Student: What is the target, and where does the binder sit?

Tutor: It is a putative pterin-4-alpha-carbinolamine dehydratase from Pseudomonadota. The binder, a nanobody, covers a mostly helical site where hydrophobic side chains lie among charged ones. All structures and binding outcomes here are computed predictions, with nothing measured experimentally.

Student: Here is the target sequence: MIVDGLNIENEIPLWVLEGKTIQREFVFKNFKQAFEFMTLCAGYAEEIDHHPDWSNSWNKVSVSLSTHSAGALTKLDIQLAKAMDAFASQVSPN

And the starting nanobody: QVQLVESGGGLVQPGGSLRLSCAASGFTYDYHIETWVRQAPGKGPEWIATIFPSGRTYYADSTKGRFTISRDNAKNTLYLQMTSLKPEDTALYYCARLDLDPESYSSRLYRGPGTQVTVSS

Co-folded model of the target and the binder:
Amino acid sequence: MIVDGLNIENEIPLWVLEGKTIQREFVFKNFKQAFEFMTLCAGYAEEIDHHPDWSNSWNKVSVSLSTHSAGALTKLDIQLAKAMDAFASQVSPN
Amino acid sequence: QVQLVESGGGLVQPGGSLRLSCAASGFTYDYHIETWVRQAPGKGPEWIATIFPSGRTYYADSTKGRFTISRDNAKNTLYLQMTSLKPEDTALYYCARLDLDPESYSSRLYRGPGTQVTVSS
């Protein structure tokens, strides 16, 4: 699927497209890593004024991204997804 | 391409201070998020601190109050001021940088080779 000229499958291959949302579950070693991940993501979400629809249960963080005002995915969803992938890599080995 | 080179590590006594630097060269993007990570022998990486372009900072609990992250944009250099150092702070410290290009949606995660900090009597 192409969003604003980008192939989602190439740009964010670990995310699953479900209708007008992209989704990924992050699994960490423990709650500390999950919380550190969410802290970094929250900081970035505030920087770009684009926030995830997400939940946390112990070591898991379930994320759903969409742009409600557009009723579709936008470049902000892709940017946030890429940042989340990078933050997960920073707080968790491999 | 961005290259990151850390410096300022070394041997220091418990209670001592060090200032680590991470110099970046070869910019491609204006927006970047910068992070310090450390890795002790035989352990996984441990996030220390992050600074966002707005100047907003976040710290891990283990180093909160002892370490300060800062950035000099004119020198394109990231710093970590460490005080009250303990033997458990002994690790390879490296910087990481996430560059984001809002026009192309490109993102790049860069990491330096690290600088060794050893806290010992």

Tutor: Numbering runs sequentially along each chain, without an antibody scheme. Each round mutates the baseline, the best nanobody so far.

Student: What do Leu100Ile, Ser104Asn and Leu109His do in CDR3?

Tutor: They are predicted to impair binding, so the baseline stays. Leu100 rests on target Tyr44, Leu109 grazes target Gln90, and Ser104 has no lasting partner. The mutant cannot be placed reliably, so contacts cannot show which mutation is responsible.

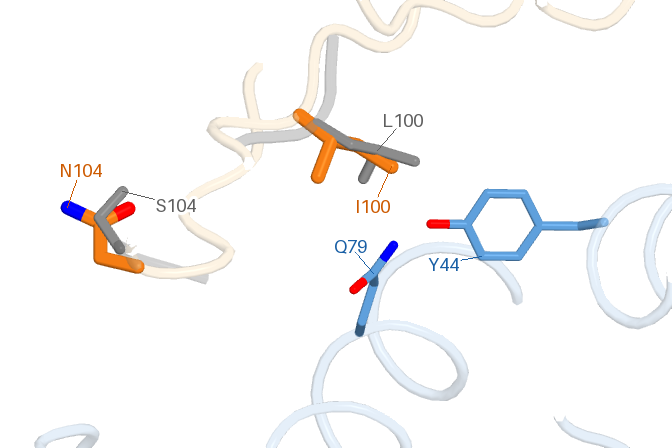
Leu100Ile and Ser104Asn near target Tyr44 and Gln79, with old side chains gray, new ones orange and target residues blue. Only one of the repeated predictions is pictured each time, with dashes for its possible hydrogen bonds; the text follows the consensus of the predictions, so the two can differ.

Student: And Tyr31His in CDR1 with Ser107Ala in CDR3?

Tutor: This design is predicted to bind better and becomes the baseline. The smaller His31 gives up tyrosine's packing on target Tyr44, while Ala107 lies against target Lys82 as serine did. Binder Thr35 also loses its hydrogen bond to target Gln90, so the contacts leave the gain unexplained.

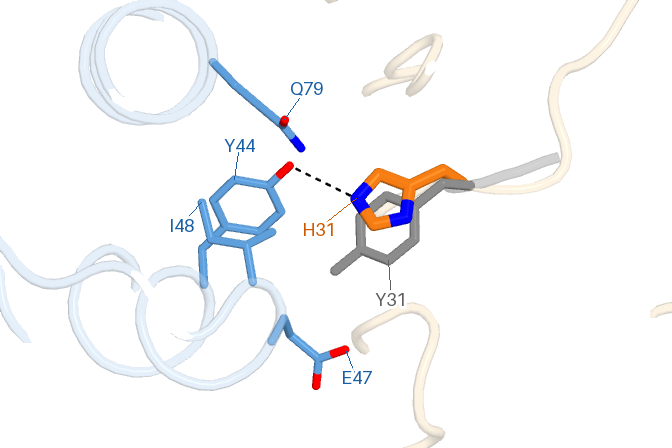
Tyr31His beside target Tyr44, Glu47, Ile48 and Gln79.

Student: How about Ser106Asp and Leu109Glu in CDR3?

Tutor: They are predicted to improve binding, and both carry forward. Position 106 only brushes target Lys82 either way. Glu109 replaces leucine's packing against target Gln90 with a hydrogen bond. A carboxylate may suit that amide better, though neither mutation is tested alone.

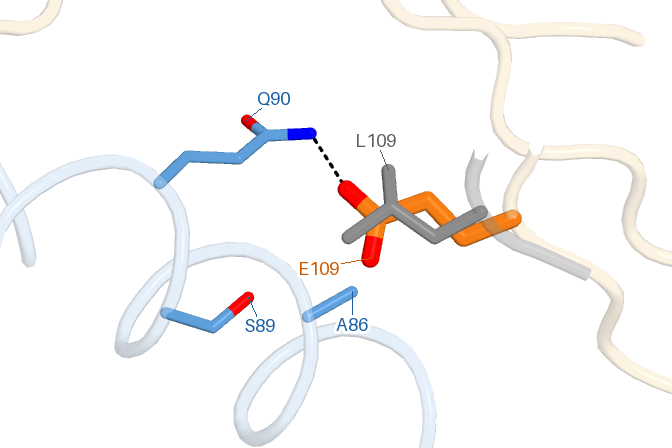
Leu109Glu with target Ala86, Ser89 and Gln90.

Student: What happens with Phe52Tyr and Ser54Arg in CDR2?

Tutor: The pair is predicted to bind worse and is dropped. Phe52 fits against target Gly43, Tyr44, Glu47 and Phe87. Tyrosine keeps the first two and hydrogen-bonds to the target's Leu40 backbone. Arg54 forms a salt bridge with target Glu47, serine's hydrogen-bond partner, but binder Arg56 loses its own, so one bridge merely replaces another.

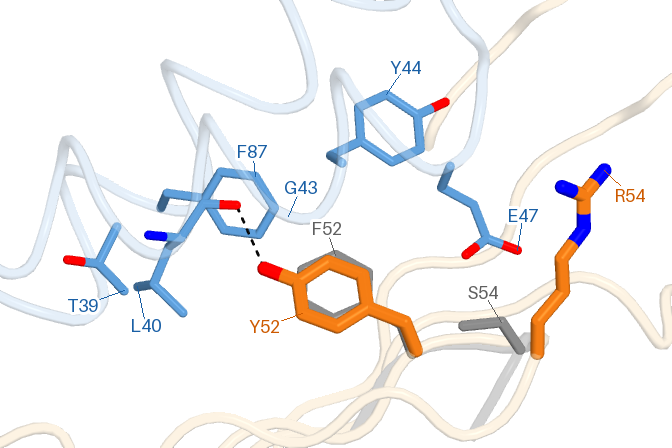
Phe52Tyr and Ser54Arg among target Leu40, Gly43, Tyr44, Glu47 and Phe87.

Student: What about two CDR3 tyrosines, Leu98Tyr and Pro102Tyr?

Tutor: Predicted binding is worse, and neither is kept. Tyr98 retains leucine's contacts with target Ala83 and Ala86 and bonds to the Lys82 backbone. Tyr102 reaches target Ile48 and Gln79, where proline hardly engaged. Binder Glu109 loses its hydrogen bond, however, and the added bulk may cost more than it earns.

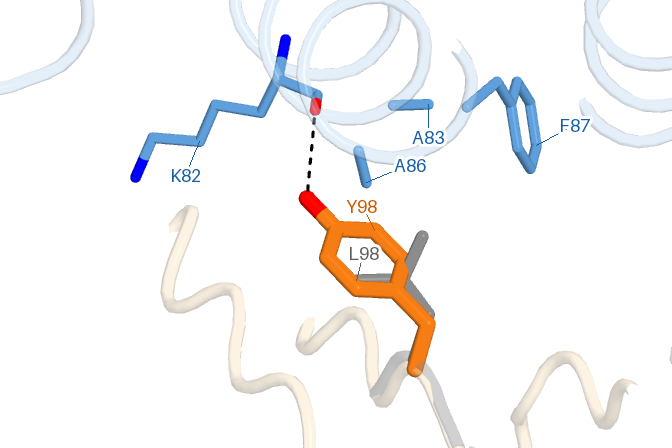
Leu98Tyr beside target Lys82, Ala83, Ala86 and Phe87.

Student: And Phe52Tyr paired with Leu98Trp?

Tutor: That is predicted to impair binding severely, so the baseline holds. Tyr52 again bonds to the target's Leu40 backbone, while Trp98 keeps target Ala86 but loses Ala83. The nanobody shifts, bringing its Asp61 near the like-charged target Glu36. Perhaps the larger rings cannot fit the original seating.

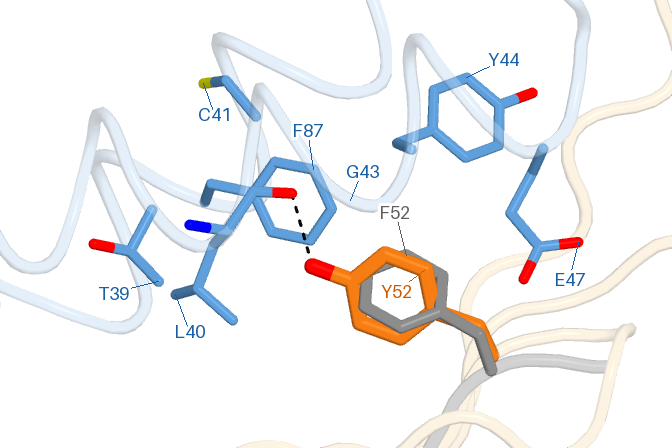
Phe52Tyr with target Leu40, Gly43, Tyr44, Glu47 and Phe87.

Student: How does a CDR3 round of Leu98Val, Asp101Gln and Tyr105Met go?

Tutor: It is predicted to bind worse and is set aside. The shorter Val98 loses leucine's snug contact with the two target alanines, and position 101 stays peripheral. Met105 preserves much of tyrosine's packing, on target Leu6, Lys75 and Gln79, but lacks its hydrogen bond to Asp4. Either loss could matter.

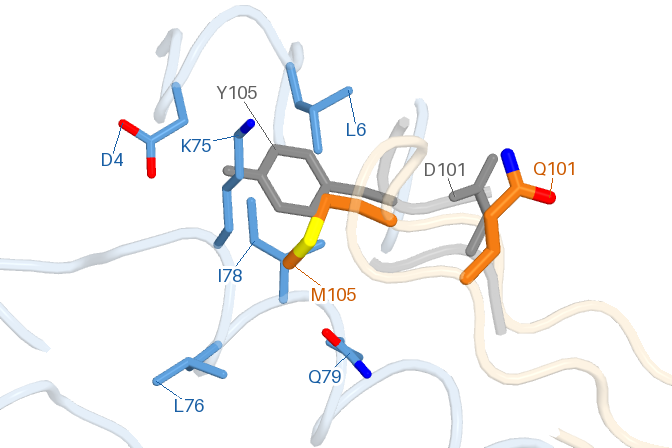
Tyr105Met and Asp101Gln near target Asp4, Leu6, Lys75, Ile78 and Gln79.

Student: What of Thr35Asn in CDR1 and Thr50Met in CDR2?

Tutor: Together they are predicted to impair binding, so both threonines stay. Asn35 turns packing on target Gln90 into a hydrogen bond, while binder Glu109 loses its bond to that residue. Met50 extends beyond target Leu40 to Phe87. It may crowd that spot, but the contacts give no clear cause.

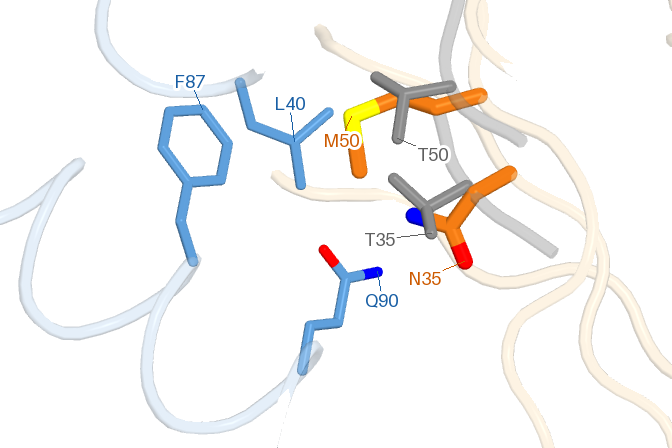
Thr50Met and Thr35Asn with target Leu40, Phe87 and Gln90.

Student: And Thr50Ile with Arg56Lys, both in CDR2?

Tutor: This design is predicted to bind far worse and is discarded. Ile50 also adds target Phe87 to its Leu40 contact, and Lys56 lacks arginine's salt bridge to target Glu47. Binder Ile33, Pro45 and Leu98 each lose a packing contact, suggesting a disturbance across the interface.

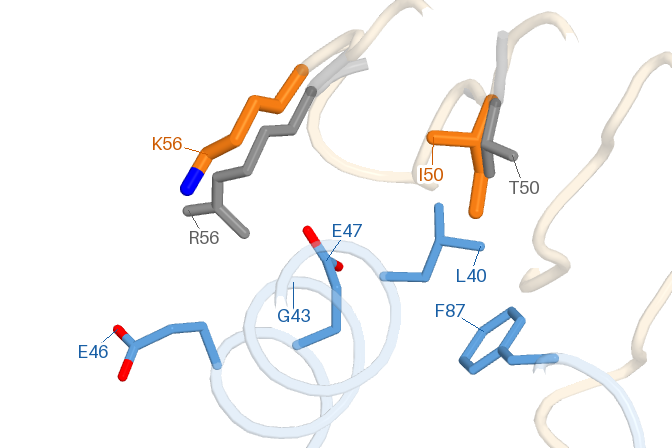
Thr50Ile and Arg56Lys near target Leu40, Glu47 and Phe87.

Student: What do Phe52Val and Pro53Thr do to that loop?

Tutor: They are predicted to impair binding greatly, leaving the baseline unchanged. No dependable arrangement emerges for the mutant. Pro53 only skims target Glu47, whereas Phe52 covers a broad patch, so losing the ring is a plausible cause. Removing proline could also loosen the loop.

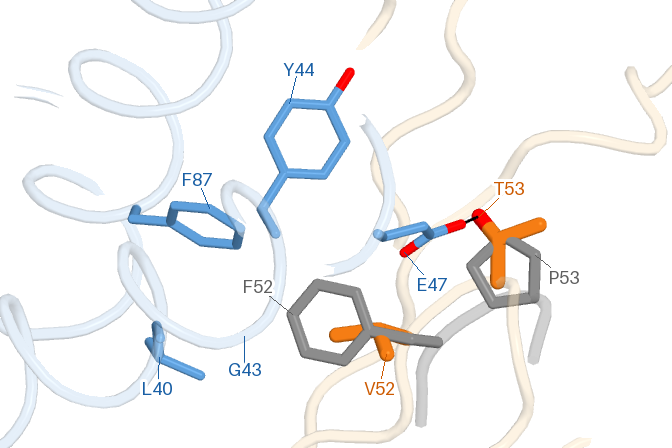
Phe52Val and Pro53Thr with target Gly43, Tyr44, Glu47 and Phe87.

Student: Suppose Phe52Val comes with Tyr105Trp in CDR3?

Tutor: Predicted binding is again far worse, and the pair is dropped. Both original rings pack against the target, but their replacements cannot be located with confidence. Valine is the common factor with the previous round, so this says little about tryptophan.

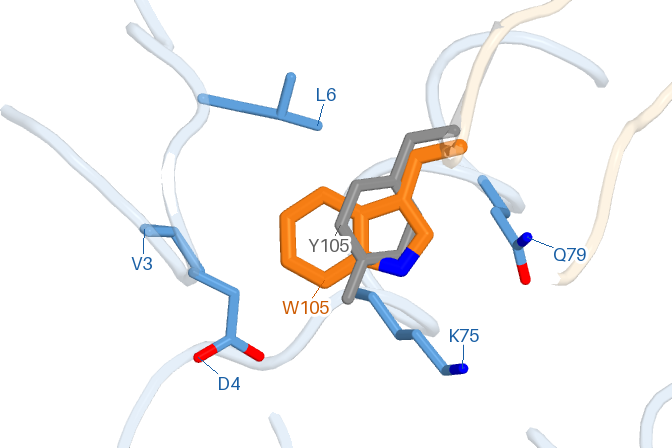
Tyr105Trp near target Asp4, Leu6, Lys75 and Gln79.

Student: And two glycines, Phe52Gly and Asp101Gly?

Tutor: These are predicted to impair binding sharply and are not kept. The placement is uncertain here too. Asp101 only grazes target Gln79, so I suspect the loss of the binder's Phe52 packing, although glycines may also make both loops too flexible.

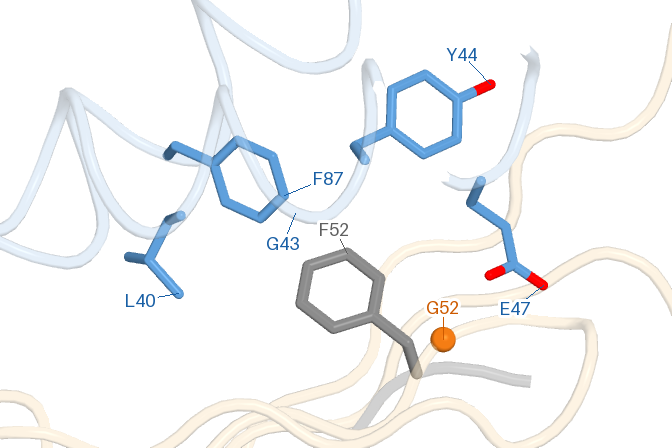
Phe52Gly beside target Leu40, Gly43, Tyr44, Glu47 and Phe87.

Student: How do Phe52Tyr and Arg56Tyr fare?

Tutor: The design is predicted to bind far worse, so the baseline stands. Tyr52 gains the bond to the target's Leu40 backbone but leaves Phe87. The neutral Tyr56 cannot replace arginine's salt bridge to target Glu47 and finds no stable partner. Each Tyr52 design has fared poorly, though always with another mutation.

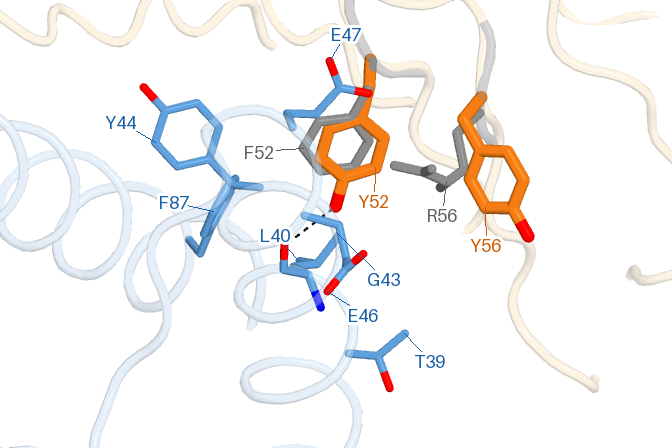
Phe52Tyr and Arg56Tyr among target Leu40, Gly43, Tyr44, Glu47 and Phe87.

Student: What about Pro102Asp and Tyr105Asp in CDR3?

Tutor: They are predicted to impair binding and are left behind. Asp102 loses proline's faint contacts. Asp105 keeps target Leu6 and a backbone hydrogen bond to Lys82, but gives up Asp4, Lys75 and Gln79. A short acid probably covers this patch poorly, and target Asp4 may repel it.

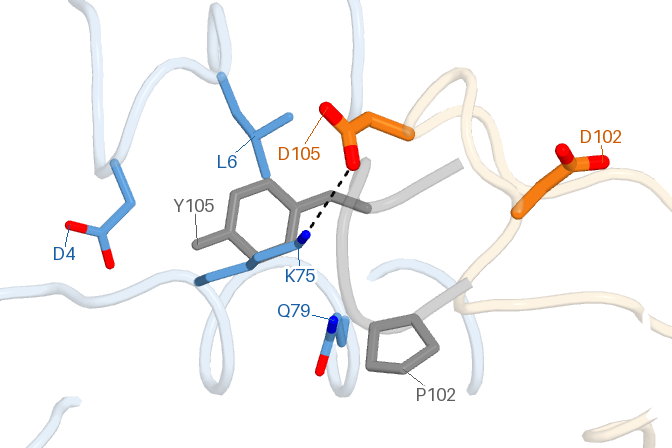
Tyr105Asp and Pro102Asp near target Asp4, Leu6, Lys75 and Gln79.

Student: And Thr57Ala in CDR2, with Glu103Asp and Ser104Thr in CDR3?

Tutor: Predicted binding is about the same, and the baseline is retained. Ser104 just brushes target Leu6, and otherwise neither old nor new residues engage the target steadily, which probably explains the tolerance.

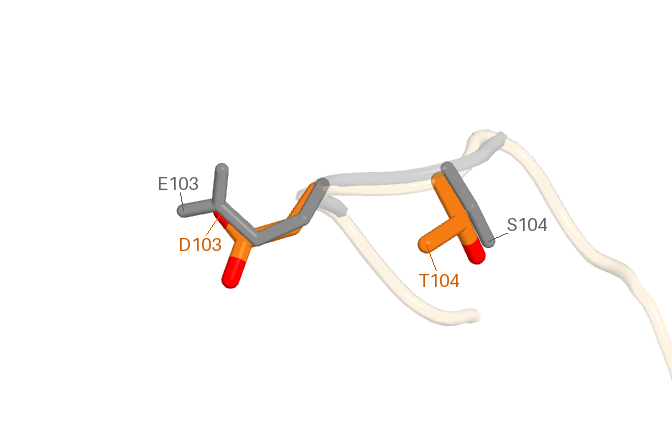
Ser104Thr and Glu103Asp, with no target residue close enough to draw.

Student: What follows from Ser54Ile and Tyr105Ser?

Tutor: The mutant is predicted to bind worse and is dropped. Ile54 has no hydroxyl and loses serine's hydrogen bonds to target Glu47, and binder Arg56's salt bridge goes too. Ser105 abandons tyrosine's contacts and merely grazes target Glu11. Both CDR2 and CDR3 thus appear to lose support.

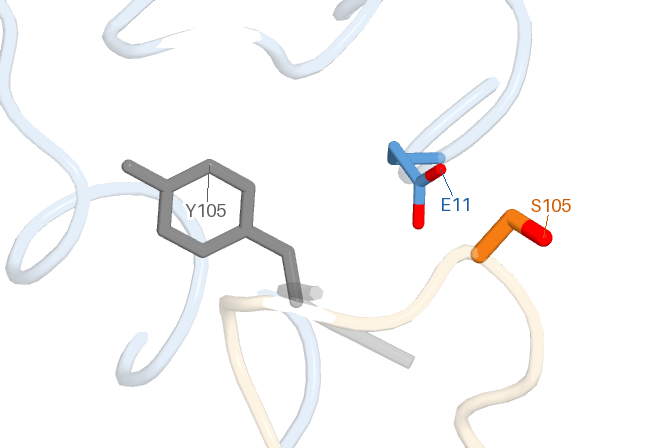
Tyr105Ser near target Glu11, with the old binder laid onto the new pose.

Student: How about Tyr58Leu in CDR2, with Ser104Thr and Asp106Ser?

Tutor: This round is predicted to improve binding, and all three enter the baseline. Leu58 keeps target Thr39 and trades Gly43 for Leu40, plausibly a better hydrophobic match. Positions 104 and 106 remain marginal. Binder His31 now packs against and hydrogen-bonds to target Tyr44, and binder Pro53 meets target Glu47, while binder Glu109 loses its hydrogen bond. The gain may therefore be partly indirect.

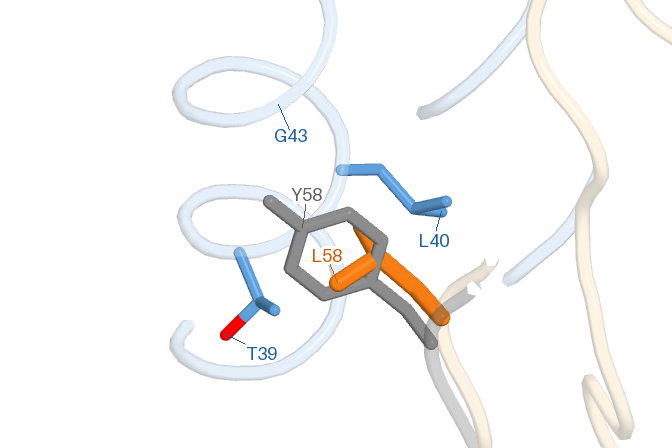
Tyr58Leu beside target Thr39, Leu40 and Gly43.

Student: What do Arg56Lys, Leu100Ile and Glu109Asp do?

Tutor: They leave predicted binding roughly unchanged and are not adopted. Lys56 loses arginine's bridge to target Glu47 and its bond to the Gly43 backbone. Ile100 keeps target Tyr44 and adds Gln79, while either acid at 109 only skims target Ala86. Unless effects cancel, the bridge is dispensable here, which casts suspicion on Thr50Ile in the earlier pairing.

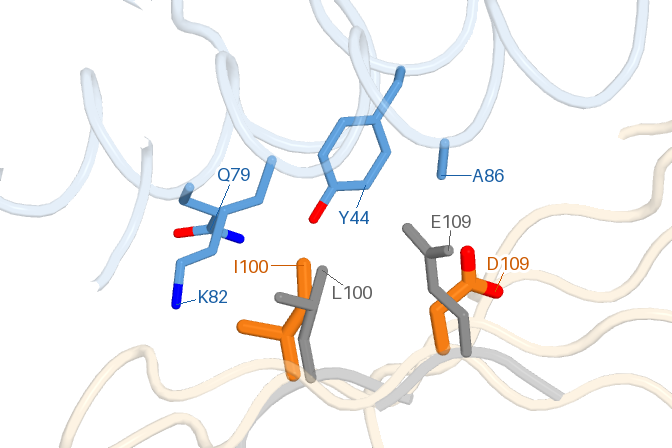
Leu100Ile and Glu109Asp with target Tyr44, Gln79, Lys82 and Ala86.

Student: And the reversions His31Tyr and Ala107Ser?

Tutor: They are predicted to impair binding, so histidine and alanine stay. Tyr31 still lies against target Tyr44 but lacks histidine's hydrogen bond, and Ser107 eases away from target Lys82. Binder Trp47 also loses target Val91. This supports the earlier result for the pair without separating its members.

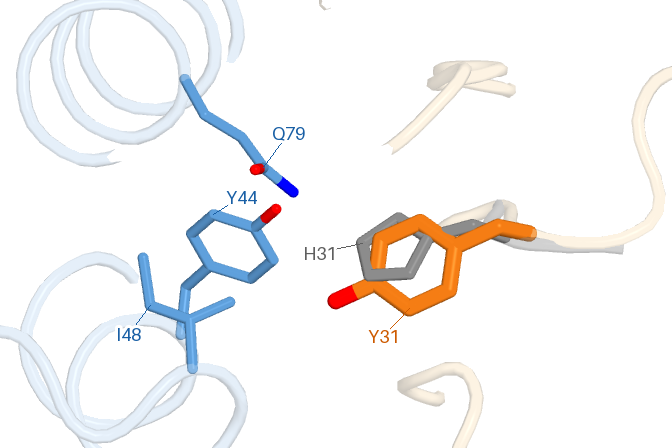
His31Tyr near target Tyr44, Ile48 and Gln79.

Student: Which design is best overall?

Tutor: The one carrying Tyr31His, Tyr58Leu, Ser104Thr, Ser107Ala and Leu109Glu. It is predicted to bind far better than the start, with moderate confidence in its interface. Its sequence is: QVQLVESGGGLVQPGGSLRLSCAASGFTYDHHIETWVRQAPGKGPEWIATIFPSGRTLYADSTKGRFTISRDNAKNTLYLQMTSLKPEDTALYYCARLDLDPETYSAREYRGPGTQVTVSS

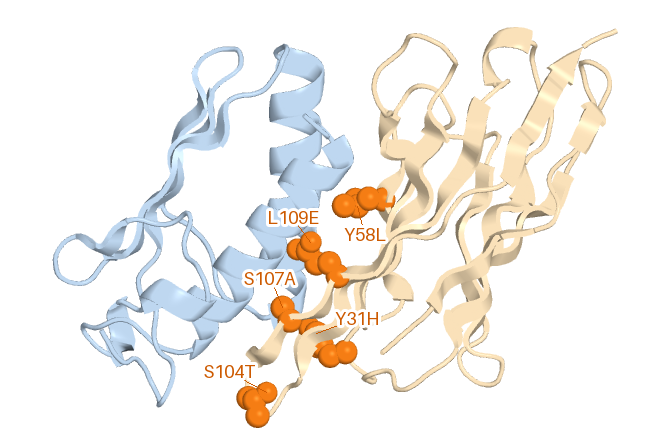
The final complex, with the target pale blue, the binder pale orange and side chains that differ from the start as orange spheres.

Student: So what does this target want from a binder?

Tutor: The predictions favor closely fitted hydrophobic side chains on its helices: binder Phe52 over target Gly43 and Tyr44, binder Leu98 on target Ala83 and Ala86, and binder Leu58 on target Thr39 and Leu40. The binder's Ile33 and framework Trp47 add packing, though neither is varied.

Around that core, they favor binder His31 at target Tyr44, binder Ser54 hydrogen-bonding to target Glu47, and binder Tyr105 and Ala107 along target Lys75, Gln79 and Lys82. Binder Arg56 also pairs with target Glu47, although lysine is tolerated in one combination.

They disfavor replacing the binder's Phe52, resizing Leu98, enlarging Thr50 or Ser54, and removing the Tyr105 ring. These are inferences from mutations made in groups, but they repeatedly suggest that preserving the fit matters more than adding bulk or another hydrogen bond.